# A minibinder for a cyanobacterial NTF2 domain

The target is an NTF2 domain-containing protein from Cyanophyceae, and the sequence used may represent one domain of it.

Target sequence: MSITPTSSSGLLIDIDGIEEPTIAAYFSGLNSGEFAATAELFAQSGRLEPPFENPIEGREAIAKYLATEAKGMTFCPESGAMLLKDSELTQYHVQGKVKTNYFTINVSWLMQLNTDKEILLVEVKLLAALEELLKFSK

The binder is a helical miniprotein of 91 residues.

Starting sequence: MTEKEKIKAVLDEWVEELGYDGIFEEVKEMLEEGVIFDAKYVLWMLSDIYLVLLEEAAEEGDEEAREKAKRVKKLVKKIEKALEEAERARQ

Predicted complex (target, then binder):
Amino acid sequence: MSITPTSSSGLLIDIDGIEEPTIAAYFSGLNSGEFAATAELFAQSGRLEPPFENPIEGREAIAKYLATEAKGMTFCPESGAMLLKDSELTQYHVQGKVKTNYFTINVSWLMQLNTDKEILLVEVKLLAALEELLKFSK
Amino acid sequence: MTEKEKIKAVLDEWVEELGYDGIFEEVKEMLEEGVIFDAKYVLWMLSDIYLVLLEEAAEEGDEEAREKAKRVKKLVKKIEKALEEAERARQ
């Protein structure tokens, strides 16, 4: 087996307009079920703001939340842009889809990284577009 | 069509095909399967989009929208109660 297997390329998330590896690692970690590793991408006091819950602060709480609520979902970031960069943080907007058990939901993420490339904030917002109709009989 | 209008059209179809009781049964099935997020998403569509649009139409004199809003409010309350029970059972 080659030392550099091609299967690793199937784990890469390509987000048009985003070249920051930490952002790709966030979504890749969610999709692979690596919730503890994903939480480690956050700063120690980092914050996740999910759509239906109060903000979740700190790596341990974030890991527990992701393991409970993100399990079984597929995260499909598609495009994004850097919104601003200053001496303390860089802010990105990412847009794409999340596939759940019943829906494919259009979602936007606001992501802030510190100068050490740790995640300070992920804010999740649901967009009003519905792409998959709930079936009348499953 | 705006994004909110697209969701309203889907929910109009759900009401026509399933009825309010049928929508509630679908939510109960989601909760029994442990997919709490999806049930919360249905609640969000009903309470934050559908009901809001129906109440706006009712304020403009649409009596059918007023009656639908009453039915949707009842459905929203039933879903909220079922979610509370499901979340309590998970803890």
């Amino acid at each position: 087996m080659s030392i550099t297997p091609t299967s690793s390329s199937g784990l890469l998330i390509d987000i048009d307009g985003i070249e920051e590896p930490t952002i790709a690692a966030y979504f890749s970690g969610l999709n692979s079920g690596e919730f503890a590793a994903t939480a480690e991408l956050f700063a120690q006091s980092g914050r996740l703001e999910p759509p239906f819950e109060n903000p979740i602060e700190g790596r341990e709480a974030i890991a527990k939340y992701l393991a409970t609520e993100a399990k079984g979902m597929t995260f499909c970031p598609e495009s994004g842009a850097m919104l601003l960069k200053d001496s303390e943080l860089t802010q990105y907007h990412v847009q794409g889809k999340v596939k759940t058990n019943y829906f494919t939901i259009n979602v936007s993420w606001l992501m802030q990284l510190n100068t050490d490339k740790e995640i300070l904030l992920v804010e999740v917002k649901l967009l009003a577009a519905l792409e998959e109709l709930l079936k009348f009989s499953k | 069509m705006t994004e909110k209008e697209k969701i309203k059209a889907v929910l109009d179809e759900w009401v026509e095909e399933l009825g309010y009781d049928g929508i509630f049964e679908e939510v109960k099935e989601m909760l029994e399967e442990g997919v709490i997020f999806d049930a919360k998403y249905v609640l969000w569509m009903l309470s934050d989009i559908y009901l809001v649009l129906l109440e706006e139409a009712a304020e403009e004199g649409d009596e059918e929208a007023r009656e639908k809003a009453k039915r949707v409010k009842k459905l929203v309350k039933k879903i909220e109660k079922a979610l509370e029970e499901a979340e309590r059972a998970r803890q």

The site on the target combines loop residues (P51 to E53, M73, T100 to F103, L127 and A128), strand residues I105 and L126, and helical positions including E69, L130, L133, L134, F136 and S137. The binder approaches mainly with helices 1 and 3.

All structures and binding effects here are computed, and none has been measured. Each candidate is built on the best design so far, called the template, and compared with it.

## A9E and V35F

The short version for A9E with V35F is that binding is likely better. Binder position 9, in helix 1, has no lasting contact before or after. Loop position 35 lies against target N101 and Y102 with either side chain, but phenylalanine offers a broader surface, plausibly suited to the tyrosine ring. Although neither substitution is tested alone, the pair enters the template.

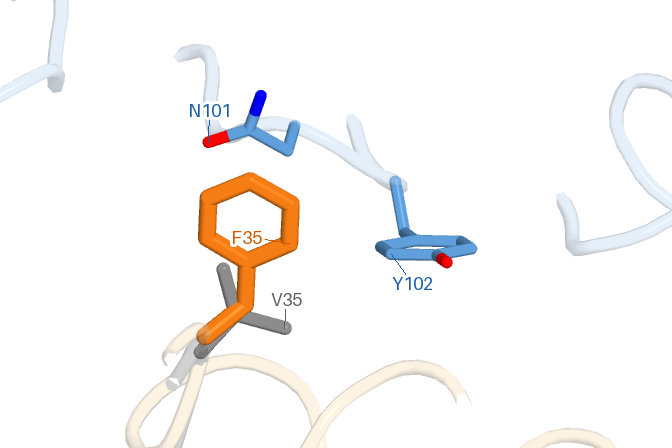
V35F beside target N101 and Y102, with the old side chain gray, the new one orange and target residues blue. Each close-up shows one of several predicted models, with close polar atoms joined by dashes; the description keeps to bonds found in a majority of the models.

## L18Y and F37M

If you make L18Y and F37M, predicted binding goes down. In helix 1, Y18 reaches target F136 and S137, where the template's leucine has no steady partner. In helix 3, F37 rests among target P51, F52, M73, T100 and I105, while methionine retains only F52 and M73. A flexible chain probably fills this hollow less well than a ring. The template is unchanged.

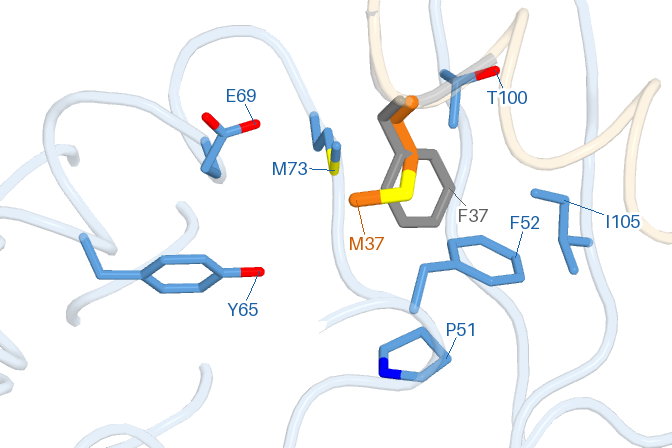
F37M among target P51, F52, M73, T100 and I105.

## E3L, K6I and F35Y

What happens to modelled binding with E3L, K6I and F35Y is that it falls. Binder E3 hydrogen-bonds to the backbone of target A128, which a leucine side chain cannot do. L3 and I6 both meet target L130, and Y35 keeps the neighbors of F35. The salt bridge from binder R90 to target E69 also disappears. The added hydrophobic contact may not repay the polar losses, and the candidate is set aside.

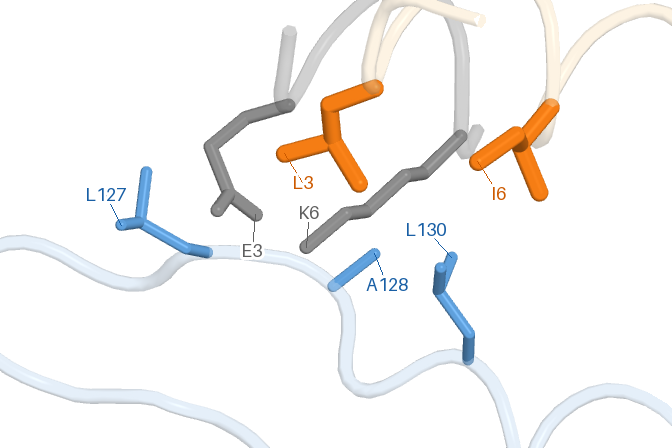
E3L and K6I near target L127, A128 and L130.

## L18K, M45L and V52P

Predicted binding of the target improves after L18K, M45L and V52P. Binder positions 18 and 52 make no steady contact in either form. In helix 3, M45 touches target F103, whereas L45 settles against L133 and F136, a nonpolar patch suited to a branched aliphatic chain.

Binder I7 also gains target L133, and W44 gains L127 and A128, while E3 leaves A128 and W14 leaves F103. The interface appears to reseat, with no single substitution isolated as the cause. This candidate becomes the template.

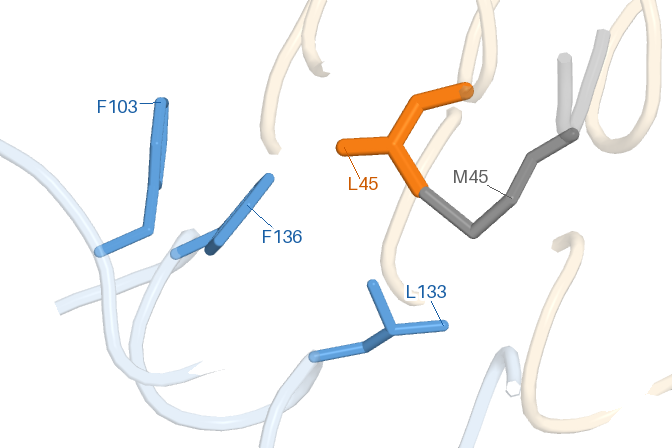
M45L with target F103, L133 and F136.

## E29F and E33V

In silico, E29F with E33V should lower affinity. Both lie in binder helix 2, near target Y102. Position 29 only grazes that ring as either residue. E33, however, hydrogen-bonds to Y102, and valine makes no lasting contact, so the missing bond is the likelier explanation. The template stands.

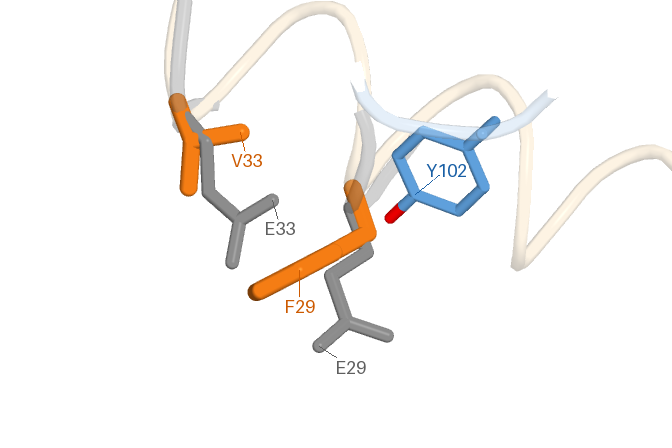
E29F and E33V beside target Y102.

## E13A and E29K

For E13A with E29K, the short version is likely no change. Alanine gives up the faint contact of binder E13 with target S137, and K29 skims target Y102 much as glutamate does. Tolerance of both a truncation and a charge reversal suggests that these positions are peripheral. Neither substitution is carried forward.

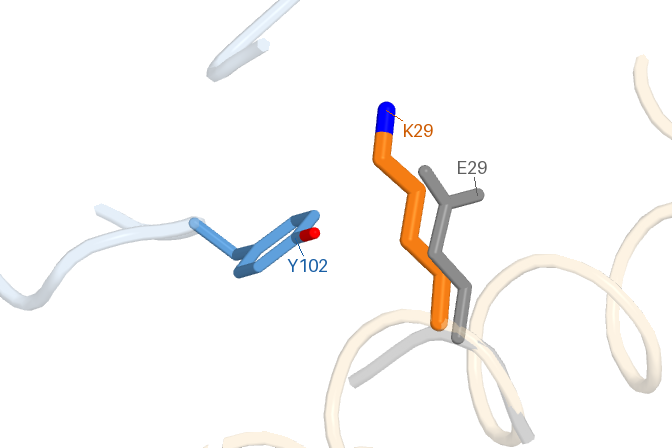
E29K near target Y102.

## V10A, I49V and K68R

Make V10A, I49V and K68R, and computed binding goes up. In helix 1, alanine 10 keeps target L133 but releases L134. V49 in helix 3 touches target A128 as isoleucine does, and position 68 in helix 4 stays clear of the interface.

Elsewhere, binder L11 gains target L133, E17 meets S137, and the backbone of W14 hydrogen-bonds to S137. Smaller side chains may let helix 1 lie closer to the target helix. All three substitutions enter the template.

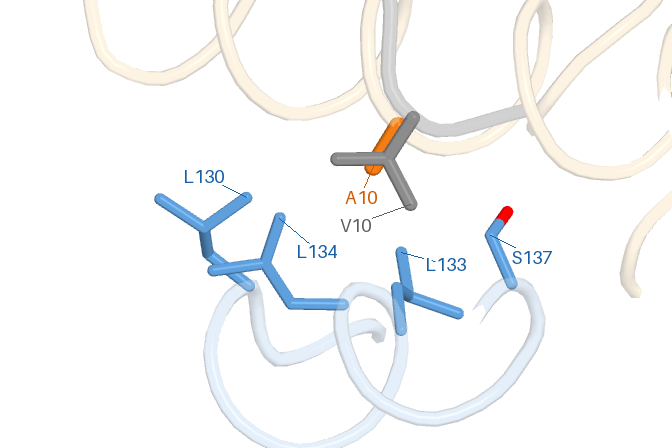
V10A facing target L130, L133, L134 and S137.

## A10I and W44F

With A10I and W44F, what happens to expected binding is that it drops. I10 touches target L130, L133 and L134, more than alanine reaches, yet binder W14 loses its bond to S137, as if the added bulk holds the helices apart. In helix 3, W44 spans target F52 and L126 through A128, while the smaller phenylalanine reaches only F52. Either change could be responsible, and neither is kept.

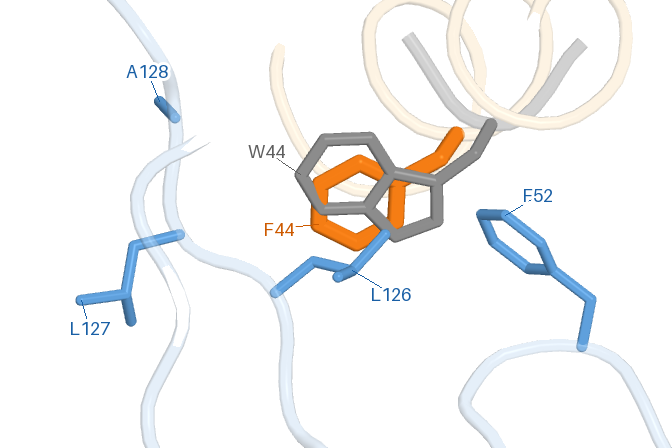
W44F with target F52, L126, L127 and A128.

## D38N, L45M and R90N

Modelled binding deteriorates sharply after D38N, L45M and R90N. Binder D38, in helix 3, hydrogen-bonds to target T100 and the backbone of Y102. Asparagine keeps the first bond but loses the second, perhaps because it replaces an accepting oxygen with a donor group. M45 retains the partners of leucine, while N90 in helix 4 gives up the salt bridge to target E69. The template stays.

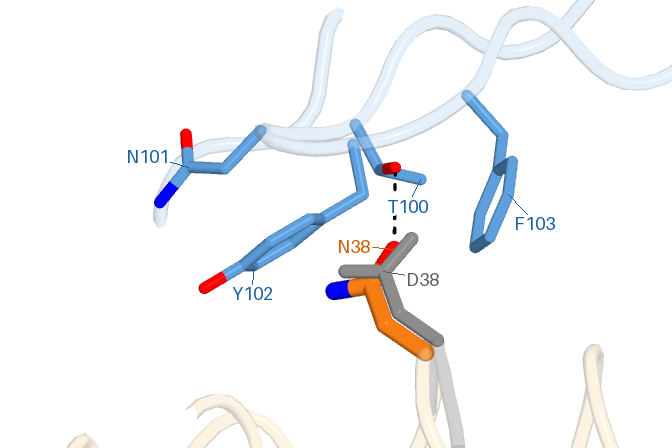
D38N at the target loop from T100 to F103.

## I7E and F35N

In silico, I7E with F35N should weaken binding. Binder I7 rests on target L133, but glutamate only brushes A128 and L130, bringing charge to a nonpolar surface. N35 stays beside target N101 and Y102 and adds a hydrogen bond to N101. That bond apparently does not offset the loss of hydrophobic surface at the two positions, and the pair is dropped.

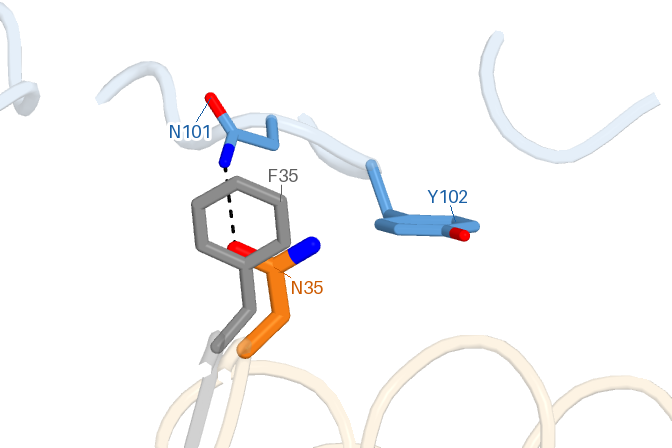
F35N beside target N101 and Y102.

## K6L, E33G and Y41E

The short version for K6L, E33G and Y41E is likely much worse binding. L6 touches target L130 just as lysine does, and G33 forfeits the hydrogen bond to target Y102. Binder Y41, in helix 3, lies against target F103, I105 and L126. Glutamate loses L126 and sits close to the like charge of target E132. An acid in these oily surroundings is probably costly. The template is retained.

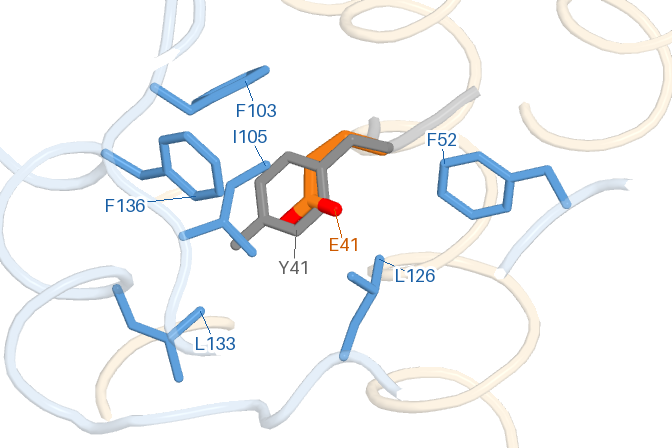
Y41E among target F52, F103, I105, L126, L133 and F136.

## E3D and D38N

If you make E3D and D38N, predicted binding falls steeply. Binder E3 has only a glancing contact with target L130 in this template, so shortening it removes little. N38 again keeps target T100 but loses the backbone bond to Y102. A second large decline with D38N, here with a mild companion, points to the carboxylate as important. Neither substitution is adopted.

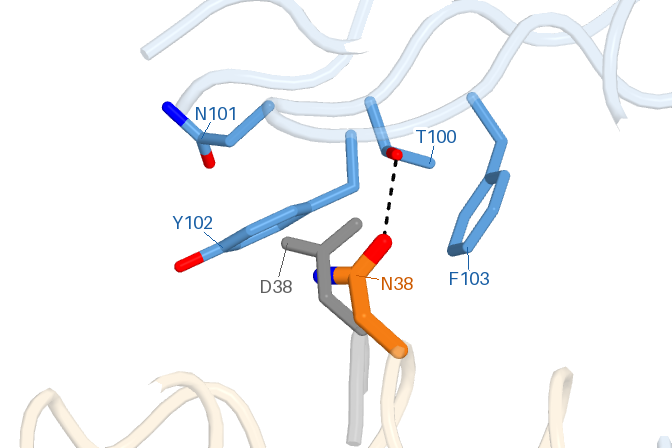
D38N with target T100, N101, Y102 and F103.

## I7V, E13R and L45F

What happens under I7V, E13R and L45F is that computed binding goes far down. V7 merely skirts target L130 and L133, and R13 has no steady partner. F45 keeps target L133 but loses F136, while binder K6 and A10 slip off L130 and L133. The ring may be too bulky for the space leucine occupies, with the shorter valine further loosening helix 1. The template holds.

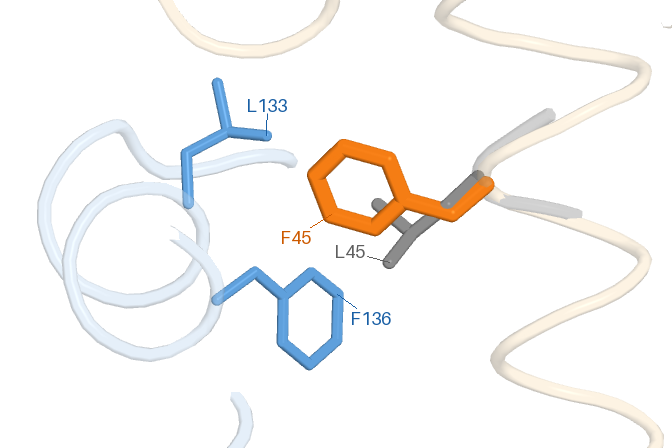
L45F against target L133 and F136.

## E13T, D38V and K40A

Expected binding deteriorates greatly after E13T, D38V and K40A. Binder position 13 remains marginal. V38 sits against target T100, Y102 and F103, but its side chain cannot hydrogen-bond. A40, in helix 3, still touches target F52 but loses the salt bridge of lysine with E53. Nonpolar contact seems a poor replacement for these polar links, and the candidate is not kept.

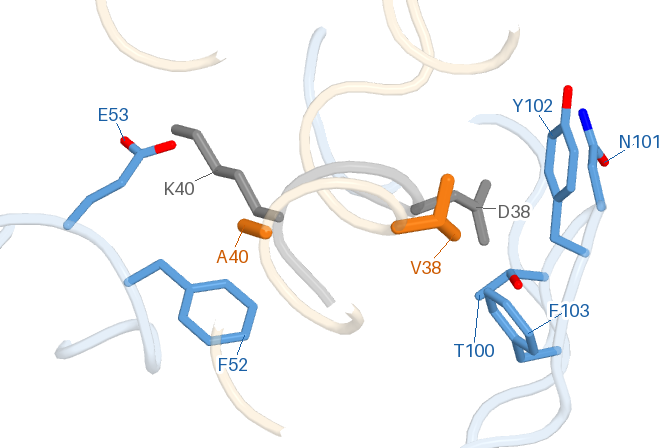
D38V and K40A near target F52, E53 and T100 to F103.

## E13N, L45D and R90K

In silico, E13N, L45D and R90K should lower affinity substantially. N13 gives up only a faint contact, and K90 preserves the salt bridge to target E69. D45, by contrast, abandons target L133 and F136, and binder L11 and W14 lose their hold on those same residues. The charge probably disrupts the whole hydrophobic cluster. The template remains.

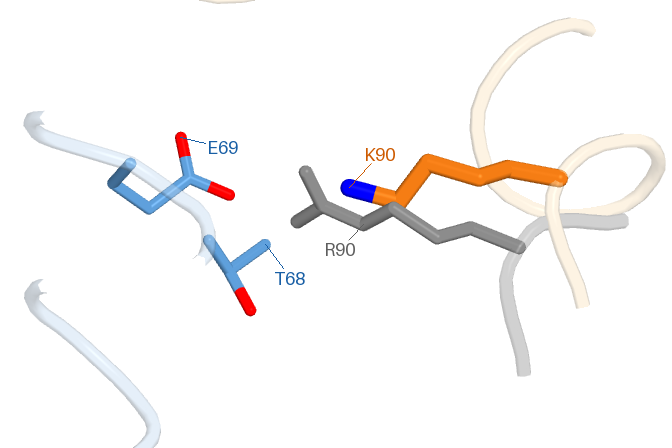
R90K near target T68 and E69.

## K18N, Y41L and L45V

In short, K18N, Y41L and L45V likely give far poorer binding. Binder position 18 hardly reaches target F136 either way. L41 keeps target F103 and I105 and exchanges L126 for F52, while V45 keeps L133 but falls short of F136. Both replacements are hydrophobic, which suggests that size and shape matter as well. None of the three is carried forward.

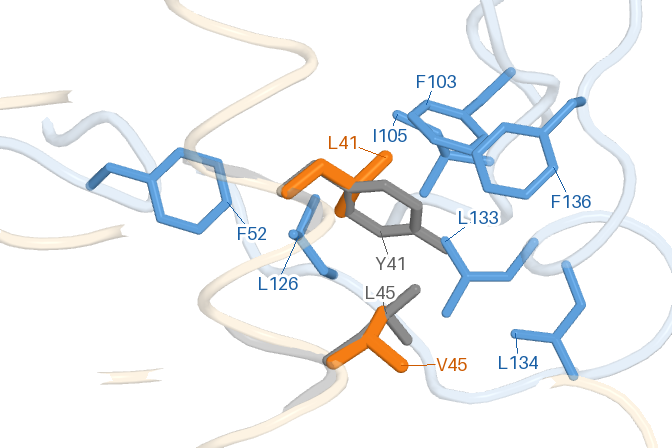
Y41L and L45V with target F52, F103, I105, L126, L133 and F136.

## E17R, F37D and R90L

Make E17R, F37D and R90L, and predicted binding drops heavily. The model cannot place this candidate reliably, so its contacts are unknown. In the template, E17 touches target S137, F37 fills the hollow at P51, F52, M73 and T100, and R90 pairs with E69. An acid in that largely nonpolar hollow is a plausible cause, compounded by removal of the charge at 90. The template is unchanged.

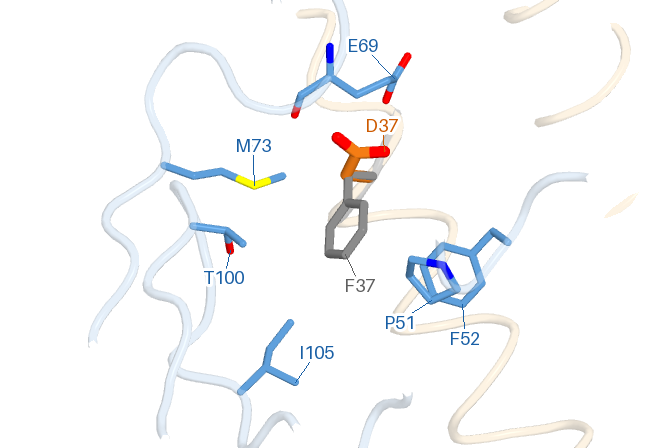
F37D, laid onto the template's pose, near target P51, F52, M73 and T100.

## D38K and Y41E

With D38K and Y41E, modelled binding goes down by a wide margin. No dependable arrangement of the complex emerges, so any explanation rests on the template. Lysine cannot accept hydrogen bonds as D38 presumably does at target T100 and Y102, and glutamate replaces the ring lying on target F103, I105 and L126. This pair is also discarded.

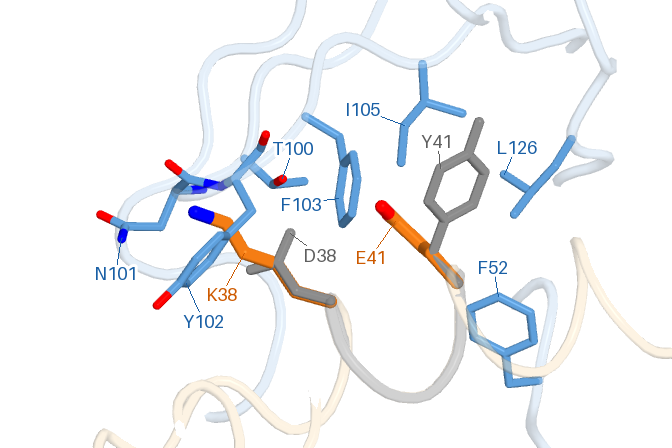
D38K and Y41E, laid onto the template's pose, near target T100 to F103, I105 and L126.

## The final design

The best design is the template formed with V10A, I49V and K68R, which also carries A9E, V35F, L18K, M45L and V52P. It is predicted to bind far better than the starting design, and its interface is modelled with confidence.

Final sequence: MTEKEKIKEALDEWVEEKGYDGIFEEVKEMLEEGFIFDAKYVLWLLSDVYLPLLEEAAEEGDEEARERAKRVKKLVKKIEKALEEAERARQ

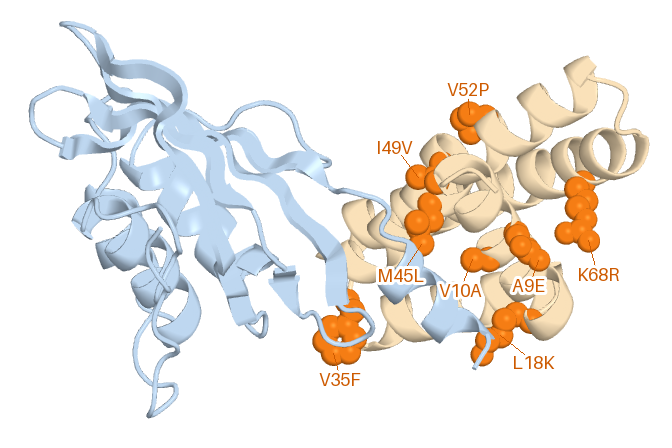
The final complex, with the target pale blue, the binder pale orange and side chains that differ from the start as orange spheres.

## What the target wants

Because substitutions come in groups, preferences at single positions are inferences. The predictions favor an interface centered on binder helix 3. Position 37 suits phenylalanine, against target P51, F52 and M73. Position 41 suits tyrosine, over F103, I105 and L126, and position 44 suits tryptophan, reaching from F52 to A128. At 45, leucine best matches target L133 and F136.

Among polar contacts, the best-supported preference is aspartate at 38, bonded to target T100 and the Y102 backbone. The predictions also favor keeping binder E33 for target Y102, K40 for E53, and a positive residue at 90 for E69.

At the flanks, they favor phenylalanine at 35 beside target Y102, and isoleucine at 7 with a small residue at 10 against target L133, while binder W14 covers F136. Positions 13 and 29 appear tolerant. The predictions argue against acids at 7, 37, 41 or 45, smaller side chains in place of the helix 3 aromatics, extra bulk at 10 or 45, and replacement of D38, even by asparagine.